Nanobody design against a pyridoxamine 5'-phosphate oxidase family protein

A tyrosine, flanked by an arginine and a histidine in a loop of the target, offers a binder both an aromatic ring and a hydroxyl group. The target is a pyridoxamine 5'-phosphate oxidase family protein from Acidimicrobiia, possibly one domain of it, and the binder is a 122-residue nanobody. All structures here are models, so every effect on binding is a prediction and none is a measurement.

Target sequence: MGTVAGDTVPWADFEHADPTLARLVQERLESHRHAVLATLRTDGSPRLSGMEAPIRSGQLWLAMTPGSLKAEDLGRDPRYSLHSAPDSEDLSEGDARIDGVVLAADPGQQAEFVAGHRYHVEDPSIMELYLALIKGVVLVRVLEDSLLIESWTPSRGRSTQRRQ

Starting nanobody sequence: QVQLQESGGGLVQAGGSLRLSCAKSGRDDDIFVMGWFRQAPGKEREFVAAINLFLPATNYADSVKGRFTILRDKGMNTAYLQMNSLEPEDTAVYYCAAVNSFFPKEGEYDFWGQGTQVTVSS

Computed backbone of the complex, before any changes:
């Protein structure tokens, strides 16, 4: 089970360690307005939901409707997986996945998130806003007729696997 | 599949008030934000105001702050634009817009109504 105290880092640390992979992963996450988030129900079964996952100010943010079921899941068990919108059948641009744990945003982080959007939020403390810390990253795509699987963790860095 | 219908436009004297309504219908429970844009003759369409349907969060163009108020109903199907202290430069066709983004930028709206005319006479 992943924890906040495990080998997890904010987006900025991933980006500094491997800026090329971070750019490709960000392009996949931003290719559609919504990515797919996985959280854990009380009984441990998966929940999937669409959501925006903006990358800004060195953070990967997850903002949710107040009181939503996915926010309740994360309050109970902070583990998440985030997948880009599925690419085309040929995987020429690829699929990205990020796994990790969330931290609830504090009031200063809530204010920082809101400041980027020109919205007046009367009570930012009611936002279900999380910082997504990164345990691992995977990018899968087809290059030169091979399946290229690139993974990254804070301790190992990038690893590349090809499959014919 | 989302359909938007504006109402409440008309002719009003400068300094007066109007309230526009936009009813959202169709099967789409992914809409997070409704907003208002306007277009005066010969000008580009410009942002007026937006409201998040799930948070008490609003955004106003600088030109209308303090005069216009955007509101929503509890059913999350209707947005209102209360326009006070109207000026001749507020004359425009007002369009309701909607989008499945939590804090959309002004260019991110996907669904649009047909528009309602507001004319402010001096």
């Amino acid at each position: 089970m992943g924890t906040v105290a495990g080998d997890t880092v904010p987006w900025a640390d991933f980006e500094h360690a491997d800026p090329t992979l971070a750019r490709l992963v960000q392009e996949r996450l931003e290719s559609h307005r919504h990515a797919v988030l996985a959280t854990l129900r009380t009984d441990g079964s998966p929940r999937l939901s669409g959501m925006e996952a903006p990358i800004r100010s060195g953070q990967l943010w997850l903002a949710m409707t107040p009181g939503s079921l996915k926010a309740e899941d994360l309050g109970r068990d902070p583990r998440y997986s985030l997948h880009s919108a599925p690419d085309s059948e040929d995987l020429s641009e690829g699929d990205a996945r990020i796994d990790g744990v969330v931290l609830a945003a504090d009031p200063g982080q809530q204010a920082e998130f809101v400041a980027g959007h020109r919205y007046h939020v009367e009570d930012p403390s009611i936002m279900e806003l999380y910082l997504a810390l990164i345990k691992g990253v995977v990018l899968v795509r087809v290059l030169e007729d091979s399946l290229l699987i690139e993974s990254w963790t804070p301790s190992r860095g990038r690893s590349t696997q090809r499959r014919q | 599949q989302v359909q938007l219908q504006e109402s409440g436009g008309g002719l009003v004297q400068a300094g007066g008030s109007l309230r526009l309504s936009c009813a959202k219908s169709g099967r789409d429970d992914d809409i997070f934000v409704m907003g208002w844009f306007r277009q005066a003759p010969g000008k580009e369409r410009e942002f007026v105001a937006a409201i998040n349907l799930f948070l008490p969060a609003t955004n106003y163009a600088d030109s209308v702050k303090g005069r216009f108020t955007i509101l929503r109903d509890k059913g999350m199907n209707t947005a209102y634009l209360q326009m006070n202290s109207l000026e001749p430069e507020d004359t425009a066709v007002y369009y309701c817009a909607a989008v499945n983004s939590f804090f959309p930028k002004e260019g991110e709206y996907d669904f649009w109504g047909q528009g309602t005319q507001v004319t402010v006479s001096s």

Residues are numbered sequentially along each chain, without an antibody numbering scheme. The tyrosine is the target's Tyr119, which the nanobody contacts through its CDR2 and CDR3 loops. CDR3 also reaches the target's Arg33, His34 and Glu52. All substitutions are in the nanobody, and each variant is made from and compared with the running best, initially the starting design.

1. What is the effect of glutamine in place of Phe32, in CDR1? Result: Predicted affinity is much higher. The phenylalanine only grazes the target's Thr65, whereas the glutamine forms a hydrogen bond with it. Elsewhere, the binder's Phe102 gains contact with the target's Phe113, and its Asn100 loses a hydrogen bond to the target's Arg33. A flexible amide probably suits the threonine's hydroxyl better than a ring that hardly reaches it. This variant becomes the running best.

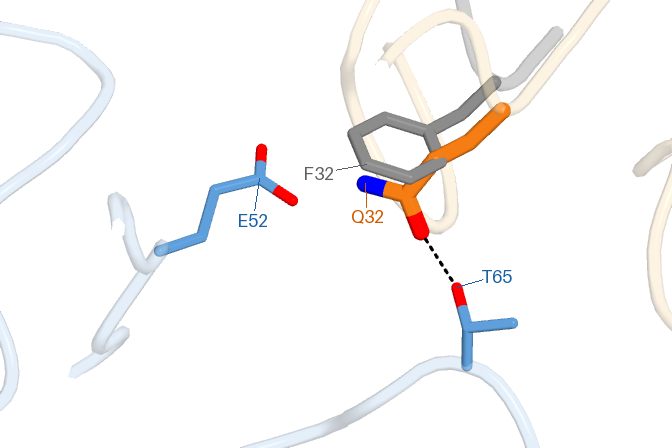
Glutamine in place of Phe32 near the target's Glu52 and Thr65, with the old side chain gray, the new one orange and target residues blue. Each close-up shows one of several predicted models, with close polar atoms joined by dashes; the text counts only contacts that most of the models share.

2. How does the design fare with threonine in place of both Ser101 and Glu108, in CDR3? Result: The pair is predicted to be very damaging. In the running best, Ser101 hydrogen-bonds to the target's Glu52, and the backbone of Glu108 to the target's Arg33. The variant has no reliably modelled binding position, so its contacts cannot be read and neither substitution can be singled out. Both are dropped.

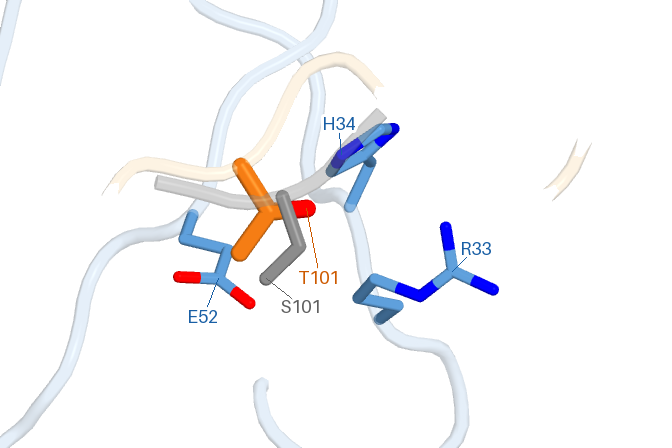
Threonine in place of Ser101, with the target's Arg33, His34 and Glu52.

3. What happens with glycine in place of Asn59, in CDR2? Result: Predicted affinity is lower. Asparagine lies against the target's Arg118 and Tyr119, while glycine, having no side chain, scarcely meets either. Leaving that surface uncovered is the likely cost, and Asn59 stays.

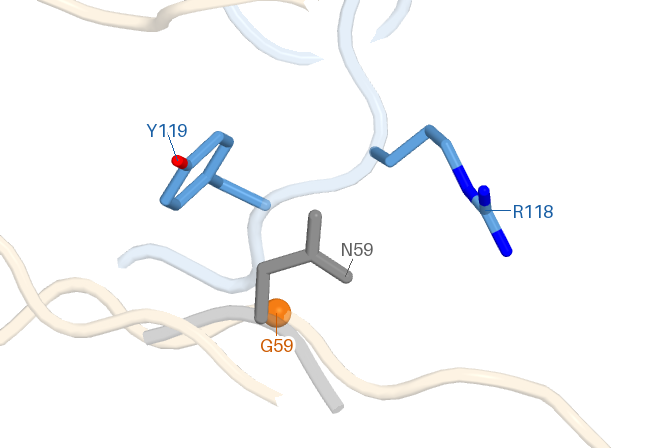
Glycine in place of Asn59, beside the target's Arg118 and Tyr119.

4. What follows from tryptophan in place of Phe103, in CDR3? Result: The substitution is predicted to be damaging. Both rings nestle among the target's Phe113, His117, Tyr119 and Val121, and tryptophan adds a hydrogen bond to His117. The binder's Tyr109 also gains one to the target's Tyr119, but its Gln32 loses the bond to Thr65. The larger ring may fit only by shifting the binder slightly, at a cost the new bonds do not repay. Phe103 is retained.

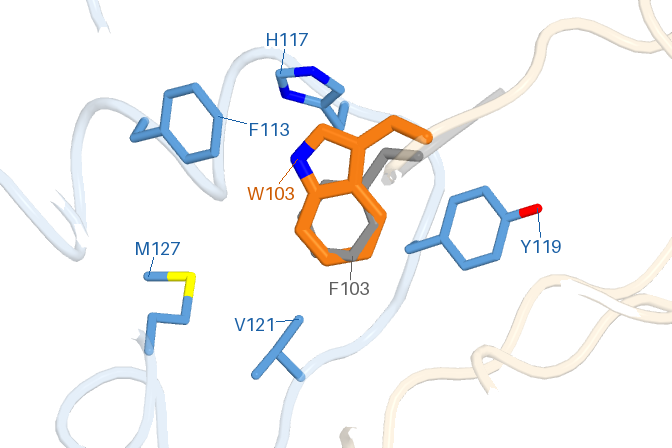
Tryptophan in place of Phe103, among the target's Phe113, His117, Tyr119, Val121 and Met127.

5. What about leucine in place of Phe54, in CDR2, together with tryptophan in place of Phe103? Result: Predicted affinity is much lower. Phe54 rests on the target's Thr65, which leucine hardly reaches, while tryptophan keeps the packing partners of Phe103. The binder's Ala57 gains contact with the target's Tyr119, but its Gln32, Asn100 and Phe102 lose interactions with the target's Thr65, His34 and Phe113, respectively. Since tryptophan alone does less harm, leucine probably adds a penalty by covering Thr65 less well. Neither is kept.

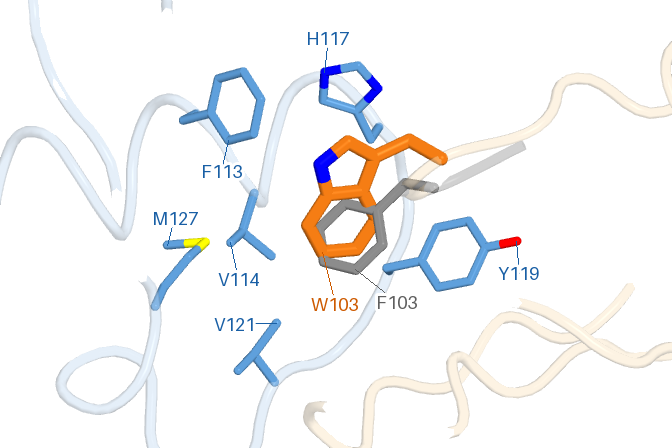
Tryptophan in place of Phe103 in the double variant, with the target's Phe113, His117, Tyr119 and Val121.

6. How does serine in place of Thr58, in CDR2, combine with tyrosine in place of Phe103? Result: Together they are predicted to be strongly damaging. Serine preserves the backbone-to-backbone hydrogen bond with the target's His120. Tyrosine still meets the target's Phe113, His117 and Tyr119, but no longer Val121. The binder's Gln32 loses its bond to Thr65, while its Ala57 gains contact with Tyr119. A hydroxyl may be unwelcome in this largely nonpolar pocket, although the serine could equally be responsible. The running best is unchanged.

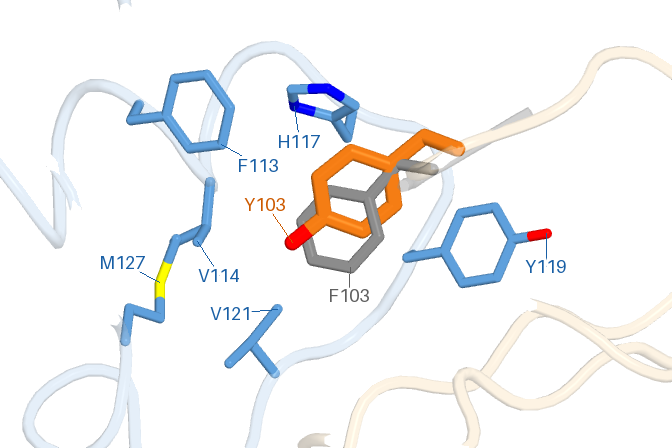
Tyrosine in place of Phe103, near the target's Phe113, His117, Tyr119 and Val121.

7. What does alanine in place of Thr58 do on its own? Result: Predicted affinity is far lower. The backbone hydrogen bond with the target's His120 survives, so the direct contact does not explain the drop. Further away, the binder's Gln32 loses its bond to the target's Thr65, and its Phe103 slips off the target's Val121. Threonine's branched side chain favors an extended backbone and may hold this part of CDR2 in shape, which neither alanine nor serine would do as well. Thr58 stays.

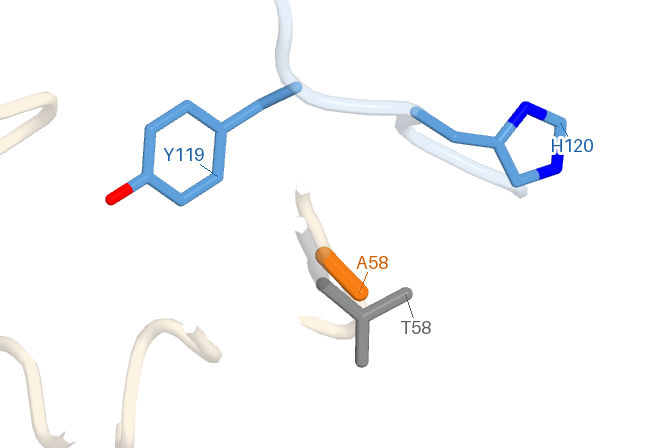
Alanine in place of Thr58, next to the target's Tyr119 and His120.

8. What is the outcome of serine in place of Asn59 with threonine in place of Ser101? Result: The combination is predicted to be highly damaging. Ser59 remains against the target's Tyr119 and trades packing on Arg118 for a hydrogen bond to that residue's backbone. Thr101 touches the target's Glu52 but lacks the hydrogen bond that Ser101 makes. Its extra methyl group may turn the hydroxyl away from the carboxylate, though reduced coverage at position 59 could also contribute. Both are discarded.

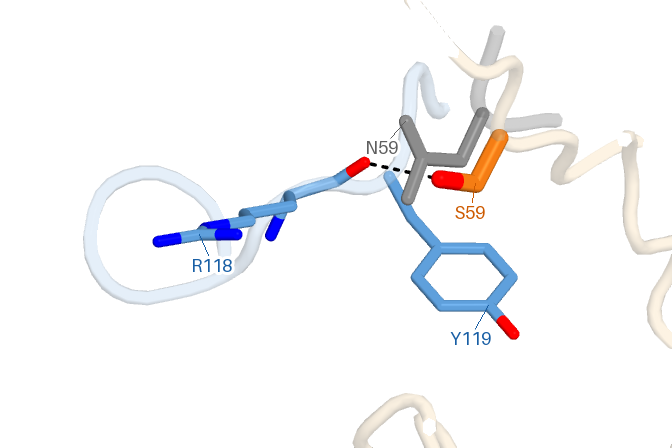
Serine in place of Asn59, with the target's Arg118 and Tyr119.

9. How does CDR2 respond to phenylalanine in place of Ala57 and isoleucine in place of Asn59? Result: Predicted affinity is sharply lower. Ala57 lightly brushes the target's Tyr119, His120 and Val121, and Asn59 lies on Arg118 and Tyr119. With both replaced, the model finds no dependable arrangement of the complex. A ring at position 57 might crowd the target's loop, but no contacts are available to support that guess. Neither substitution is carried forward.

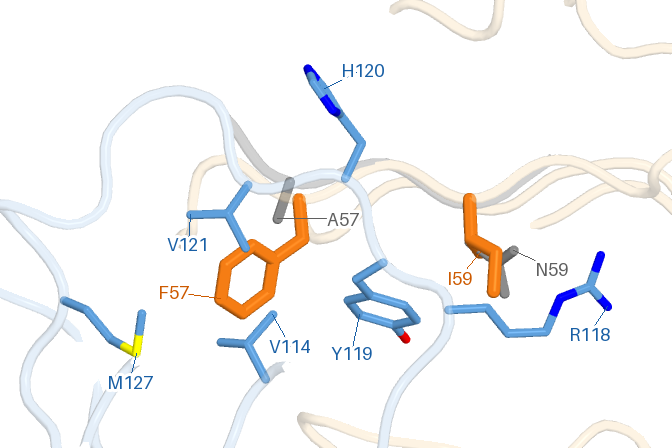
Phenylalanine in place of Ala57 and isoleucine in place of Asn59, along the target's Arg118, Tyr119, His120 and Val121.

10. What happens with arginine in place of Phe102, in CDR3? Result: This is predicted to be very damaging. Phenylalanine packs against the target's Ala63, Phe113 and Met127. Arginine keeps the backbone hydrogen bond to the target's Glu52 and the contact with Ala63, and it touches Met64 and bonds to its backbone, but it leaves Phe113 and Met127. The binder's Ala57 and Tyr109 gain interactions with Tyr119, while its Gln32 loses the bond to Thr65. A charged group seems a poor replacement for a ring among these hydrophobic neighbors, and Phe102 remains.

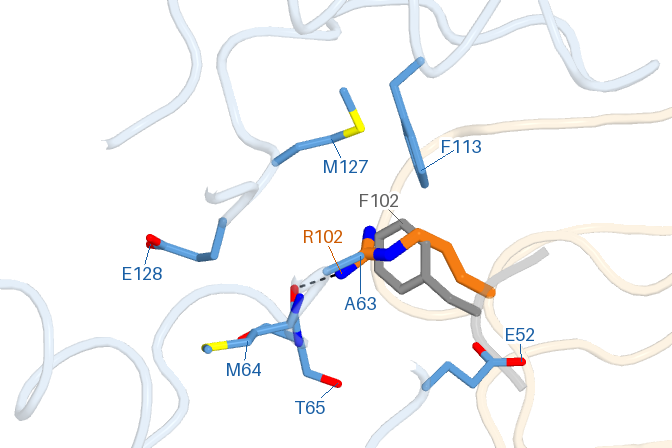
Arginine in place of Phe102, with the target's Glu52, Ala63, Met64, Phe113 and Met127.

11. What comes of glutamate in place of Ser101 and proline in place of Asp110, both in CDR3? Result: Predicted affinity is much lower. The original residues supply a hydrogen bond to the target's Glu52 and a salt bridge to its Arg33, respectively, and the variant cannot be placed on the target with confidence. Glutamate would bring like charges together, while proline cannot form the salt bridge and restricts the backbone. Either could account for the loss, and both are rejected.

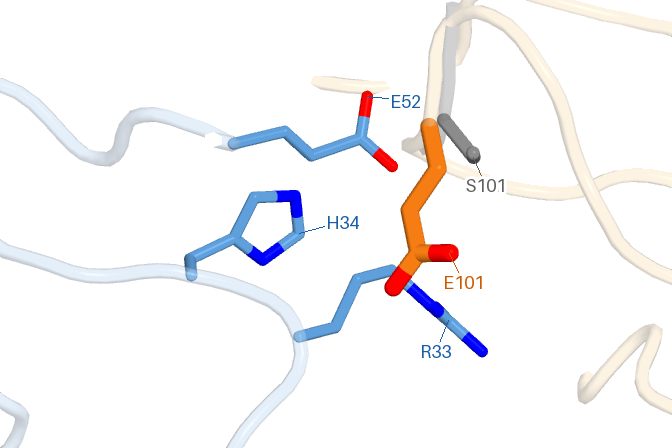
Glutamate in place of Ser101, laid onto the earlier design's pose near the target's Arg33, His34 and Glu52.

12. What is the effect of glutamine in place of the binder's Asn52, in CDR2? Result: The substitution is predicted to be advantageous. Asparagine has no consistent contact with the target, whereas the longer glutamine just reaches the target's Thr65 and Tyr119. The binder's Leu55 and Ala57 gain packing on the target's Val121 and Tyr119, its Pro56 and Phe103 lose packing on Ile126 and Val121, and its Gln32 now rests on Thr65 without a hydrogen bond. These mixed changes offer no clear explanation, though the extra length may fill a small gap. This variant, with Gln32 and Gln52, becomes the running best.

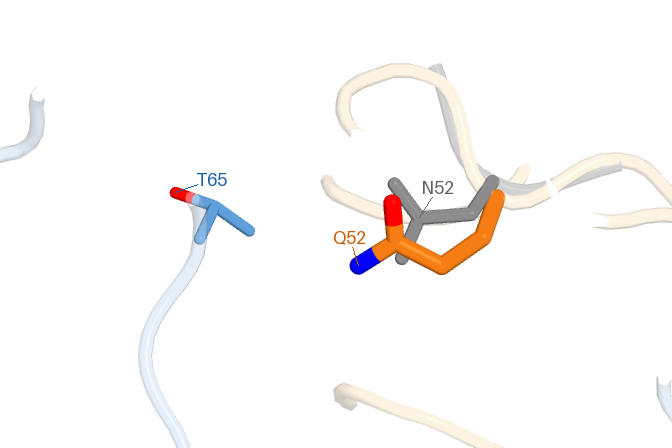
Glutamine in place of the binder's Asn52, near the target's Thr65.

13. How does glutamine in place of Asn59 compare? Result: Predicted affinity is lower. Both amides lie against the target's Arg118 and Tyr119. The binder's Pro56 and Phe103 regain their contacts with Ile126 and Val121, while its Leu55 and Ala57 give up those just acquired. The contacts do not account for the decline, but a longer, more flexible chain may cost more to hold still while adding no partner. Asn59 stays.

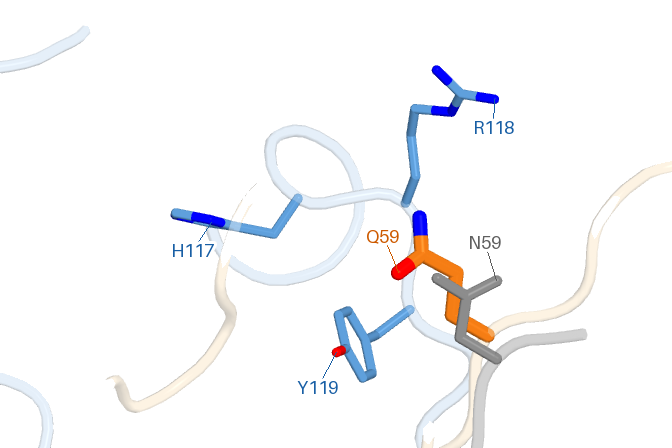
Glutamine in place of Asn59, with the target's His117, Arg118 and Tyr119.

14. What follows from aspartate in place of Asn59 and lysine in place of Phe102? Result: The pair is predicted to be damaging. Aspartate keeps the packing on the target's Arg118 and Tyr119 and adds a salt bridge to Arg118. Lysine retains the backbone bond to the target's Glu52, touches Ala63 and Met64 and hydrogen-bonds to Thr65, but loses the ring's contacts with Phe113 and Met127. The binder's Pro56 gains interactions with the target's Glu122 and Ile126, while its Gln32 and Leu55 lose packing on Thr65 and Val121. The resemblance to arginine at position 102 suggests that lysine is the liability, but aspartate is not tested alone. Neither is kept.

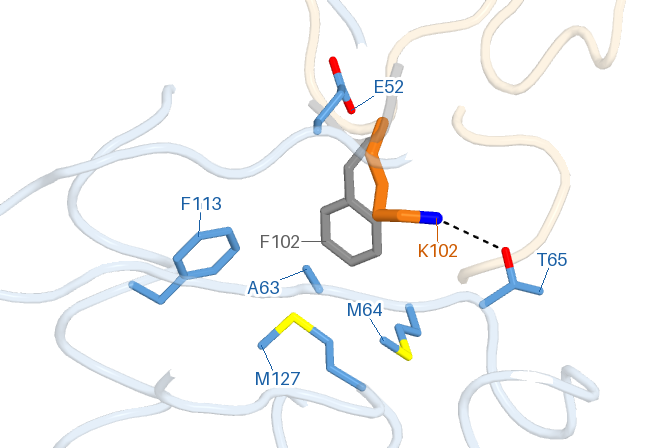
Lysine in place of Phe102, with the target's Glu52, Ala63, Met64, Thr65, Phe113 and Met127.

15. How does the design fare with tryptophan in place of Asn59 and phenylalanine in place of Tyr109, in CDR3? Result: Predicted affinity is higher. Like asparagine, tryptophan lies on the target's Arg118 and Tyr119, while Phe109 gives up the tyrosine's hydrogen bond to Tyr119 and only skims it. The binder's Phe103 gains packing on the target's Val121 and Met127, and its Pro56 on Ile126. Its Leu55 leaves Val121 and Met127, and its Gln32 leaves Thr65. A broad, rigid ring plausibly suits arginine and tyrosine neighbors, but the gain cannot be assigned to either substitution alone. Both enter the running best.

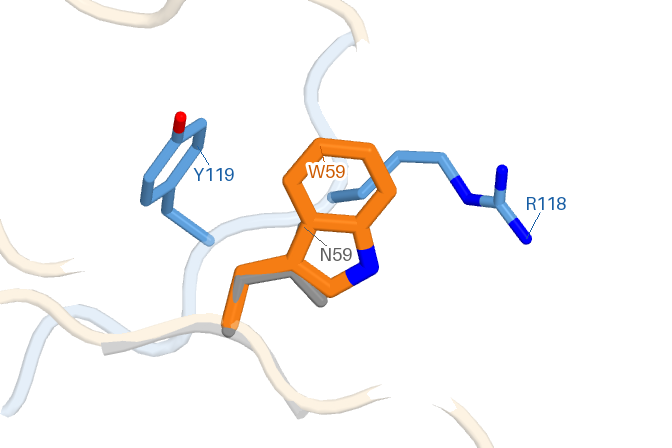
Tryptophan in place of Asn59, against the target's Arg118 and Tyr119.

The best design overall carries Gln32, Gln52, Trp59 and Phe109. Its predicted affinity is much higher than that of the starting design, and its interface is modelled with confidence.

Final nanobody sequence: QVQLQESGGGLVQAGGSLRLSCAKSGRDDDIQVMGWFRQAPGKEREFVAAIQLFLPATWYADSVKGRFTILRDKGMNTAYLQMNSLEPEDTAVYYCAAVNSFFPKEGEFDFWGQGTQVTVSS

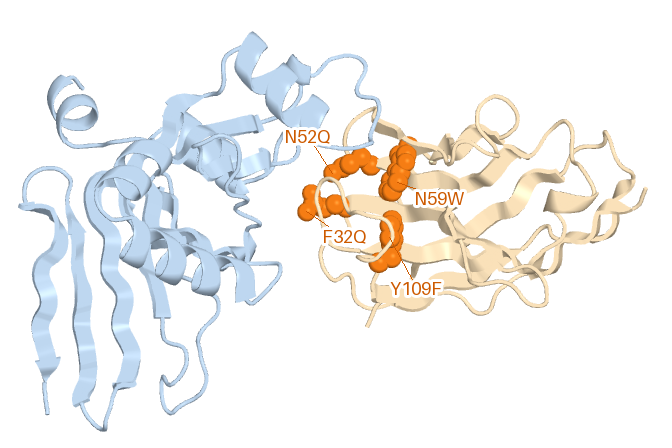
The final complex, with the target pale blue, the binder pale orange and side chains that differ from the start shown as orange spheres.

The predictions favor a binder that surrounds the target's Tyr119 and covers the hydrophobic surface at Phe113, Val121 and Met127. Phenylalanine is preferred at binder positions 102 and 103, and apparently at 54, against the target's Thr65. Threonine suits position 58, whose backbone pairs with the target's His120. Tryptophan at 59 lies over the target's Arg118 and Tyr119, and is supported only in combination with Phe109. Glutamine is favored at binder positions 32 and 52, although neither makes a firm contact in the final model.

On the polar side, the predictions favor keeping the binder's Ser101 for the target's Glu52 and its Asp110 for Arg33, though neither is changed alone. They argue against positive charge at 102, rings larger or more polar than phenylalanine at 103, smaller side chains at 58, and glycine or glutamine at 59. An added hydrogen bond or salt bridge does not by itself ensure higher predicted affinity, especially when hydrophobic packing is lost along the way.